# Antibody loops against programmed cell death protein 5

The target was programmed cell death protein 5, from Protostomia: MADDELQAIRAQRMAAMRQQQQQSQGDPSQAAQKQEDERKQQEDMKNSILSQVLNQSARARLNTIRIAKPEKAAMVENLLVNMARRGQIGGQLGENELKGLLEQVSQQTKQETTVKFDRRRAALDDEDDD

The starting Fv, with its heavy chain (HC) and light chain (LC) each numbered sequentially: VH: EVQLQQSGAELVRPGASVKLSCTTSGFSITELAIHWVKQRPEQGLEWIGRLVPLLGITKYDPKFQGKATITVDTSSNTAYLHLSSLTSEDTAVYYCDGMLVAPWDEYWGPGTSVTVSS VL: DIVMTQSPSSLTVTTGEKVTMTCKSSQSLYLSSADINLLTWYQQKPGQSPKLLIYWASTRQSGVPDRFTGSGSGTDFTLSISGVQAEDLAVYYCQNTFSVIYTFGAGTKLELK

Folding the sequences together gives this model.
Amino acid sequence: MADDELQAIRAQRMAAMRQQQQQSQGDPSQAAQKQEDERKQQEDMKNSILSQVLNQSARARLNTIRIAKPEKAAMVENLLVNMARRGQIGGQLGENELKGLLEQVSQQTKQETTVKFDRRRAALDDEDDD
Amino acid sequence: EVQLQQSGAELVRPGASVKLSCTTSGFSITELAIHWVKQRPEQGLEWIGRLVPLLGITKYDPKFQGKATITVDTSSNTAYLHLSSLTSEDTAVYYCDGMLVAPWDEYWGPGTSVTVSS
Amino acid sequence: DIVMTQSPSSLTVTTGEKVTMTCKSSQSLYLSSADINLLTWYQQKPGQSPKLLIYWASTRQSGVPDRFTGSGSGTDFTLSISGVQAEDLAVYYCQNTFSVIYTFGAGTKLELK
């Protein structure tokens, strides 16, 4: 009598463990869904910070630029988020401040490309000197 | 490697002005937010203000308004702290603190000693 | 301006002890949009520049030993050192980085004896 109840409890535990194991293993679509959910949460946080540090005209201009030059817009957004998280932005930035930042990012992107070419050429020269 | 270099010690008269420098190496100064910090002998740290070159924005603690001016020369990778109408209260070490906007990091200069003596 | 109040002003401890110091701000330092507290801890050893220790109240800067722990939120923050070592002798400053005007606490001096 007690042995039958213990077997039933044990069988119930094993079934629950097996069902739990099946749900957690080998489901690429669940892993993809979790990754997409995490990406959306990070984007929502970024947008919340941007709405705090940009006025409406600056946000509208940044949205327009995102359509035409998404890589440049992403660089500007990441810089603004980092500055806000450090407390380096006082109040909201307007369209004029955004224009200045966009100009600086464009200049830095050109400089980084030039340095990359120079490093690659120098590395080839060192190899040839052997 | 990022390093901040600061100008040498200053001995100045009351009523004079002084211009302290902070030069970056390893990064363009436009990648940093530059803060200036004052420390009087055997006392704590006082934040003077900051310059964010990317935004063209400066901010000062109100008690340093009219005393301190922060500027930058991006072509020489140098930020400056100008102190005017010096008194004995201005005798201190002045640090520059470079905060890298991305990735997250922070670099302090070695400080510049200013002594105001009659 | 946000006033930062540190206590105690000094501590004398033996190597290996746990140390706790506090920092209280006159206003909340919580940035709700990012779910972070804009409170920074610095270490300044004698004759040296300040060094970034902890940012966002609880995140250790790279290279900071695990024995340093920051905690707290809003207006009440704590820095703890588990197992104090000789090289930890310094003045520790908290700093508000939430407002337009940054402000330091007066510091807590850690001495060994």

Every verdict on binding here came from a prediction, as did every structure, and nothing was measured.

## The third HC loop and target Arg86

We began with HC D105E, and what it did to predicted binding was leave it about where it was. Asp105, in CDR-H3, had a backbone-mediated hydrogen bond with target Arg86. Glutamate kept the charge and added a methylene, but only grazed that arginine. The bond seemed dispensable, and the starting sequence remained our working design.

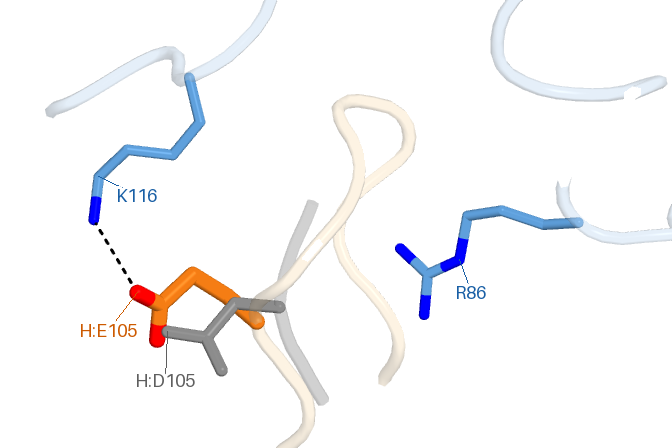
HC D105E near target Arg86 and Lys116, with the old side chain in gray, the new one in orange and target residues in blue. Here and below, any dashes link polar atoms that lie close in one sampled model; a bond that most other predictions lack is treated as absent in the text.

The next mutant combined HC A102L, HC D105W and LC S33W, and against the working design its predicted binding was worse. HC Ala102 had brushed target Asn82, and HC Asp105 had its bond to Arg86. Over in CDR-L1, Ser33 had nestled against target Ser48 and Ile49 and hydrogen-bonded to Gln52. All three side chains grew, so crowding was a plausible cause. But the mutant had no reliable pose, and we could not single out a mutation. It was dropped.

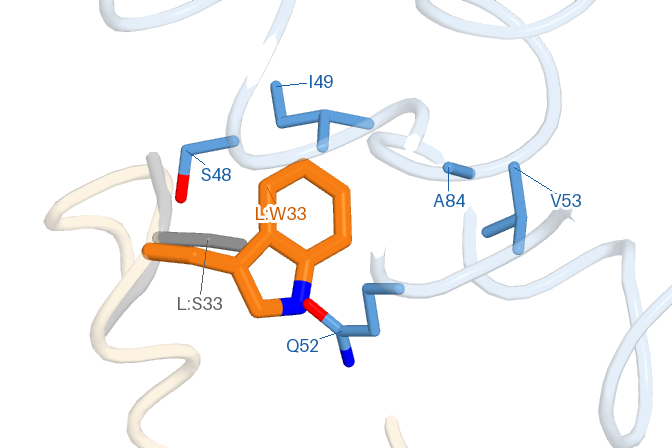
LC S33W, laid onto the earlier design's pose, with target Ser48, Ile49, Gln52, Val53 and Ala84.

HC L100D with LC I36V was expected to leave binding much the same. Aspartate kept the leucine's backbone hydrogen bond with target Arg86 and added a salt bridge to Arg120. HC Glu31 also paired with target Arg119. Meanwhile, shortening LC Ile36 to valine cost its packing against target Arg85. Perhaps the gains and the loss cancelled, but the new salt bridges brought no net benefit, and we kept neither mutation.

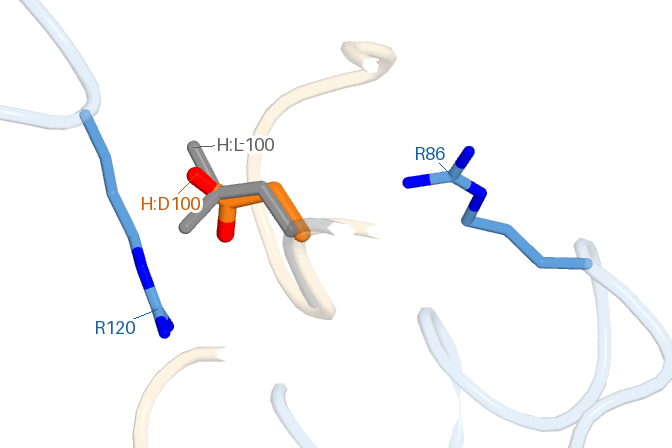
HC L100D with target Arg86 and Arg120, the old binder laid onto the new pose.

HC M99Q with HC L100S appeared to boost predicted binding. Met99 had only skimmed target Arg86 and Gln88, whereas glutamine packed against Arg86. Ser100 lost the leucine's backbone bond and was left at the fringe of that arginine. Nearby, HC Val101 moved from target Leu79 and Met83 to Asn82 and Arg86, and HC Ala33 settled against Gln88. Polar side chains may have suited this polar patch better than greasy ones, though we could not divide the credit. Both mutations entered the working design.

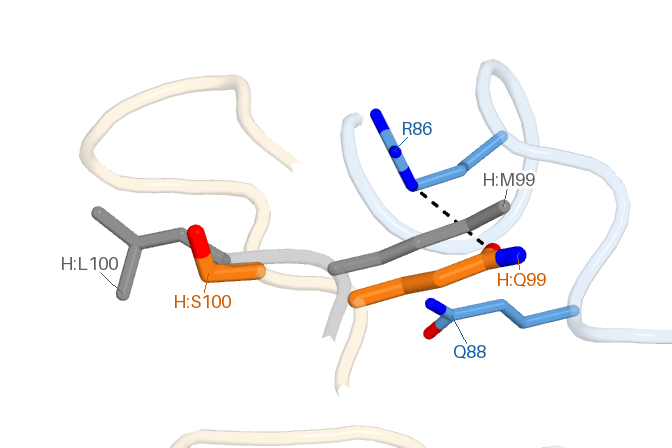
HC M99Q and L100S beside target Arg86 and Gln88.

## The first LC loop and the flank of the second HC loop

Then came HC I57P, LC L31P and LC S33G, and what they did to predicted binding was weaken it sharply. HC Ile57 had rested on target Glu97, LC Leu31 had lightly touched Gln52 and Ala84, and LC Ser33 had lain against Ser48 and Ile49 while bonding to Gln52. No dependable pose emerged for the mutant. Proline restricts a backbone and glycine loosens it, so altered loop shapes were a reasonable guess. We discarded the set.

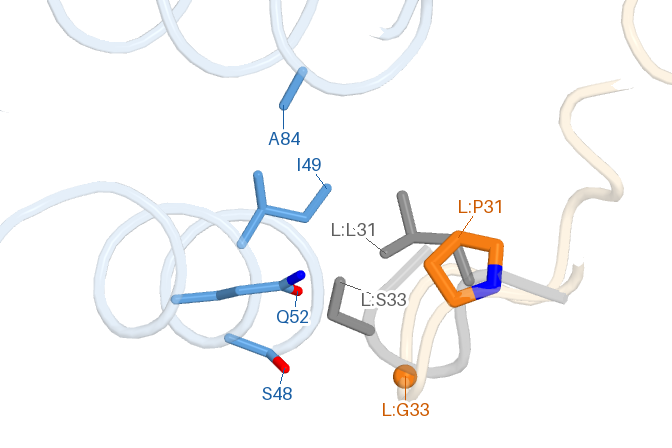
LC S33G and L31P, laid onto the earlier design's pose, with target Ser48, Ile49, Gln52 and Ala84.

HC R50E, on its own, came out far below the working design in predicted binding. Arg50, at the start of CDR-H2, had hydrogen-bonded to the backbone of target Gln88. Arginine is a long hydrogen-bond donor, well suited to reaching a backbone carbonyl, while glutamate is shorter, oppositely charged and cannot normally donate. That probably mattered, although the model could not place the mutant with confidence. Arg50 stayed.

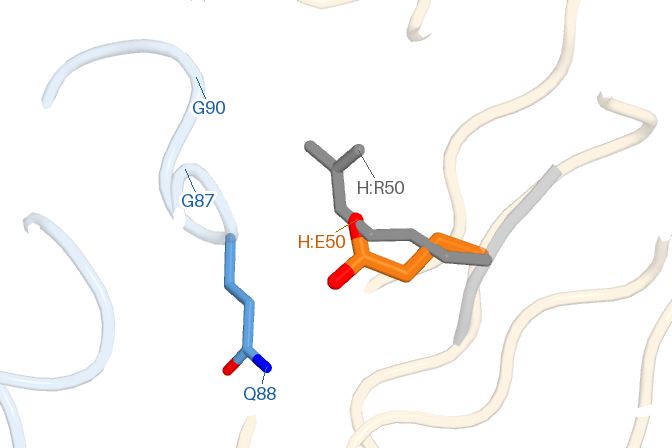
HC R50E, laid onto the earlier design's pose, with target Gly87, Gln88 and Gly90.

LC A34V was expected to weaken binding. Ala34 had packed its methyl group against target Ile49, on a helix. Valine is more hydrophobic, but it also branches close to the backbone, and there may have been no room for that. The mutant's pose was too uncertain to confirm this, and we retained the alanine.

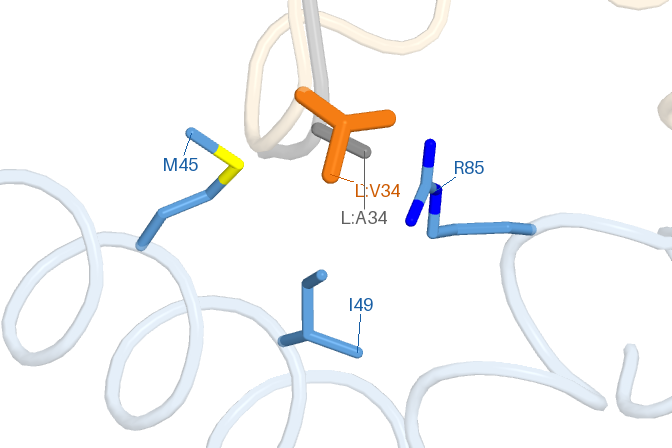
LC A34V near target Met45, Ile49 and Arg85.

## The third loops of both chains

LC Y102W appeared to give predicted binding a large boost. Tyr102, in CDR-L3, had hydrogen-bonded to the backbone of target Arg86 and Gly87. Tryptophan kept only the bond to Gly87, but packed against both Gly87 and Gln88. Glycine leaves its backbone exposed, which likely suited a broad, flat ring carrying its own donor.

Around it, HC His35 and HC Gln99 gained hydrogen bonds to target Gln88, and HC Val101 returned from Arg86 to Met83. HC Trp104 lost its packing on Arg85, and HC Asp105 its bond with Arg86. Since this was a lone mutation, we could credit it with the gain, and it joined the working design.

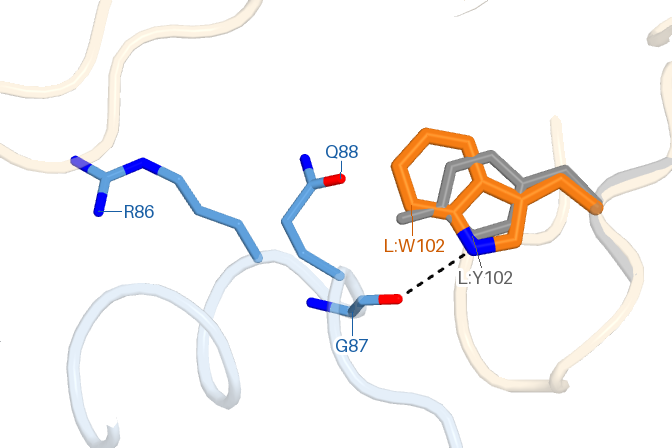
LC Y102W with target Arg86, Gly87 and Gln88, the old binder laid onto the new pose.

What HC W104Q did to predicted binding was weaken it. Trp104 had packed against target Arg86, as aromatic rings often do with arginine, and the glutamine found no lasting contact. HC Leu54 also let go of target Leu101, and LC Leu38 of Arg86. HC Gln99 and HC Asp105 regained contact with Arg86, and HC Ile57 with Glu97, but apparently that did not compensate in this setting. We kept the tryptophan.

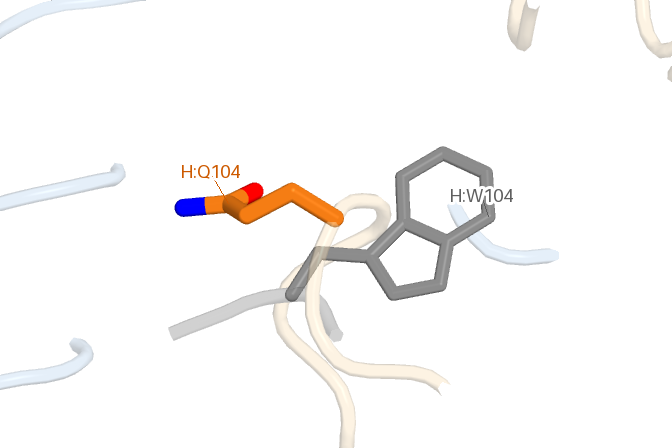
HC W104Q, the old binder laid onto the new pose, with no target residue close enough to be drawn.

## Across the HC loops and the rim

Compared with the working design, HC E31N, HC L54I and LC S33A together were roughly equivalent in predicted binding. HC position 31 had no stable contact before or after. HC Ile54 held on to target Leu101 and Gln104 but lost the leucine's reach to Leu79. LC Ala33 still packed against target Ser48 and Ile49, though without a hydroxyl it could not bond to Gln52. That suggested a small side chain mattered more there than the hydrogen bond. None of these was carried forward.

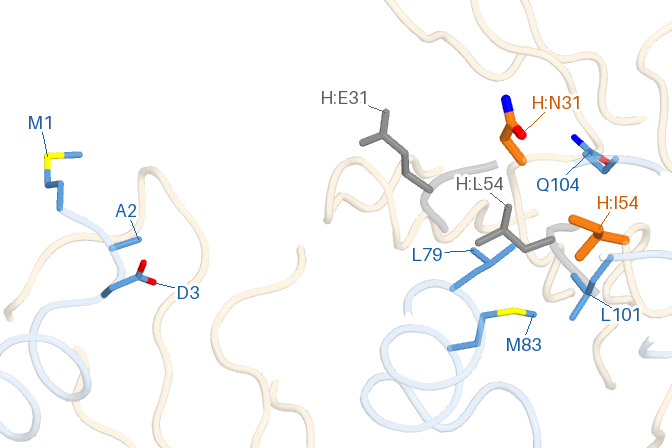
HC L54I and E31N, with target residues including Leu79, Met83, Leu101 and Gln104.

HC A102S with HC E106D was expected to leave binding essentially unchanged. Serine, like alanine, merely brushed target Asn82, and neither acid at HC 106 engaged the target steadily. Elsewhere, HC Arg50 gained a bond to the backbone of target Ile89, HC Ile57 met Glu97, and LC Leu38 slipped off Arg86. These were conservative changes at the margin, and the working design stood.

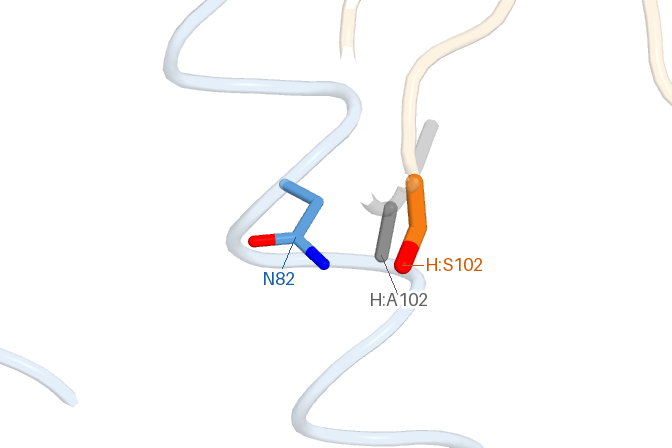
HC A102S beside target Asn82.

HC T30L appeared neutral for predicted binding. Thr30, in CDR-H1, had hydrogen-bonded to target Gln108. Leucine could not do that and made only glancing contact with target Gln104 and Gln108, while the pose shifted. This bond at the rim seemed to contribute little, and we left the threonine in place.

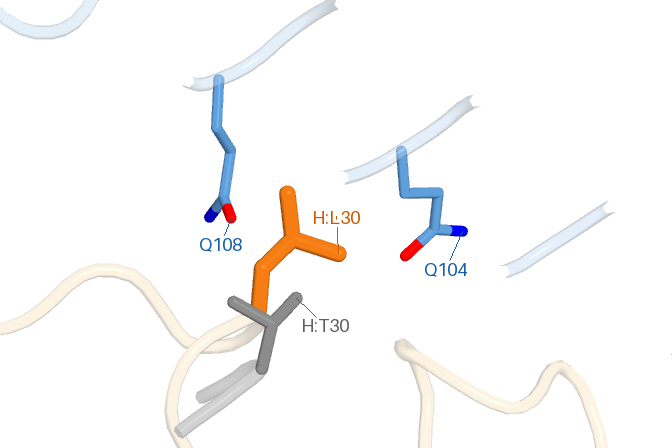
HC T30L near target Gln104 and Gln108.

## Both chains along the target's helices

We then had HC G56S, HC P103T and LC L31W, and what they did to predicted binding was strengthen it. HC position 56 made no persistent contact either way. HC Pro103 had grazed target Arg86, whereas threonine formed a backbone hydrogen bond with it, perhaps because the loop was freed from proline's ring. HC Glu106 gained a salt bridge to that arginine, HC Gln99 packed against it, and HC Ile57 reached target Leu93.

In the LC, Leu31 had scarcely reached target Gln52 and Ala84. Tryptophan spread across Ile49, Gln52, Ala84 and Arg85 and hydrogen-bonded to Gln52, while LC Ser33 gave up its packing on Ser48 and Ile49. Filling that space was an attractive explanation, but no mutant isolated it. All three mutations went into the working design.

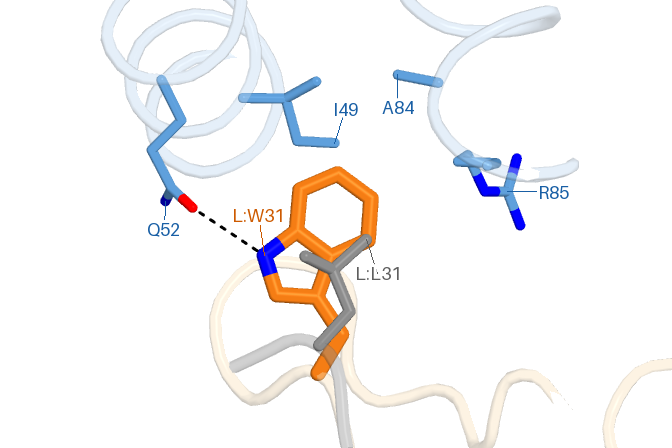
LC L31W with target Ile49, Gln52, Ala84 and Arg85.

Set against that design, HC L55S, HC V101P and LC A34M were far worse in predicted binding. HC Leu55 had sat among target Met83, Leu93 and Leu101, HC Val101 against Met83, and LC Ala34 against Ile49. We had no trustworthy pose afterward. Serine in a hydrophobic patch, proline in a contact loop, or bulk where valine had already fared poorly could each have been responsible. The set was rejected.

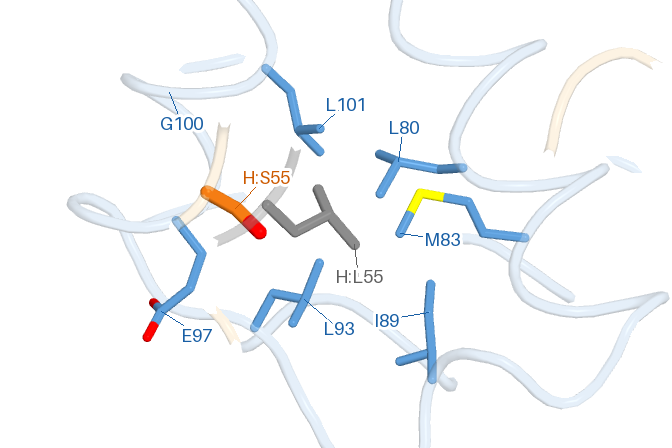
HC L55S with target residues including Leu80, Met83, Ile89, Leu93 and Leu101.

HC E31N with HC W104Q was expected to leave binding about as it was. Asn31 hydrogen-bonded to target Gln108, where glutamate had made no steady contact. This time HC Gln104 took over the tryptophan's packing on target Arg86 and hydrogen-bonded to both Arg86 and Asn82. HC Val101 and Thr103 added backbone bonds with Asn82, while HC Ile57 left Leu93 and HC Gln99 left Arg86. So the cost of W104Q seemed to depend on context, whether the reshaped loop or the accompanying mutation. We adopted neither change.

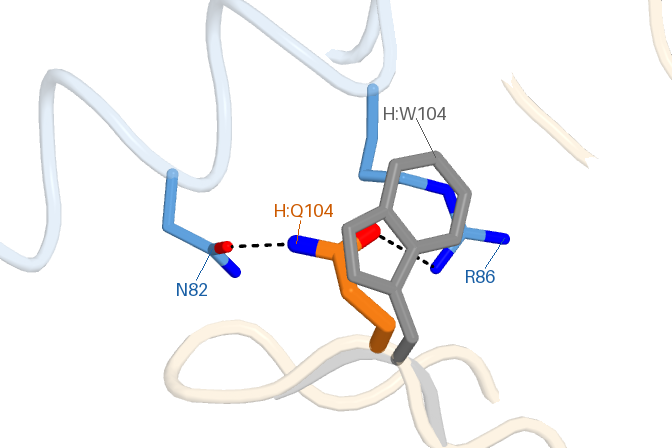
HC W104Q with target Asn82 and Arg86, the old binder laid onto the new pose.

## The whole interface

The best design overall carried HC G56S, M99Q, L100S and P103T, with LC L31W and Y102W. Its predicted binding was far better than the starting design's, and its interface was modelled with confidence.

Its sequence was: VH: EVQLQQSGAELVRPGASVKLSCTTSGFSITELAIHWVKQRPEQGLEWIGRLVPLLSITKYDPKFQGKATITVDTSSNTAYLHLSSLTSEDTAVYYCDGQSVATWDEYWGPGTSVTVSS VL: DIVMTQSPSSLTVTTGEKVTMTCKSSQSLYWSSADINLLTWYQQKPGQSPKLLIYWASTRQSGVPDRFTGSGSGTDFTLSISGVQAEDLAVYYCQNTFSVIWTFGAGTKLELK

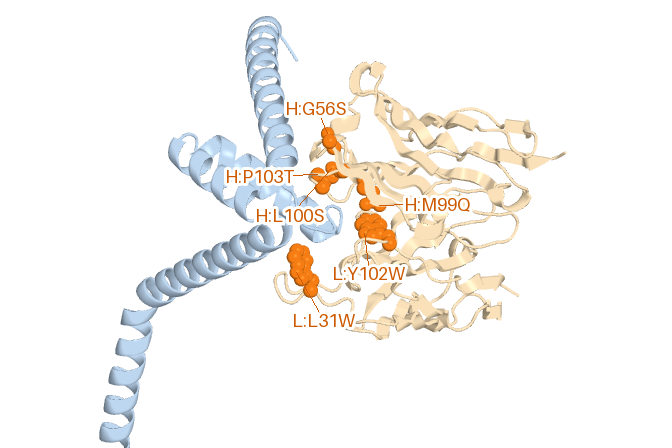
The whole final complex, with the target in pale blue, the binder in pale orange and side chains that differ from the start as orange spheres.

So what did this target want? Above all, the predictions favored a close grip on its stretch from Arg85 to Gln88. That meant tryptophan at LC 102 over target Gly87 and Gln88, arginine at HC 50, and hydrogen-bonding partners for Gln88 at HC His35 and Gln99. Target Arg86 was held by HC Trp104, Glu106 and backbone bonds involving Ser100 and Thr103, while LC Trp56 and Ile36 covered Arg85.

On one side, the favored designs kept hydrophobic HC Leu54, Leu55 and Val101 on the patch formed by target Met83, Leu93 and Leu101. On the other, around target Ile49 and Gln52, they had small residues at LC 33 and 34, with room for tryptophan at LC 31.

The predictions argued against glutamate at HC 50 and extra bulk at LC 34, and against removing HC Trp104 without replacing its contacts. More tentatively, since these mutations came in groups, they disfavored new prolines in the contact loops, tryptophan at LC 33 and serine at HC 55. Extra polar contacts at the rim brought no net predicted gain in the mutants that made them.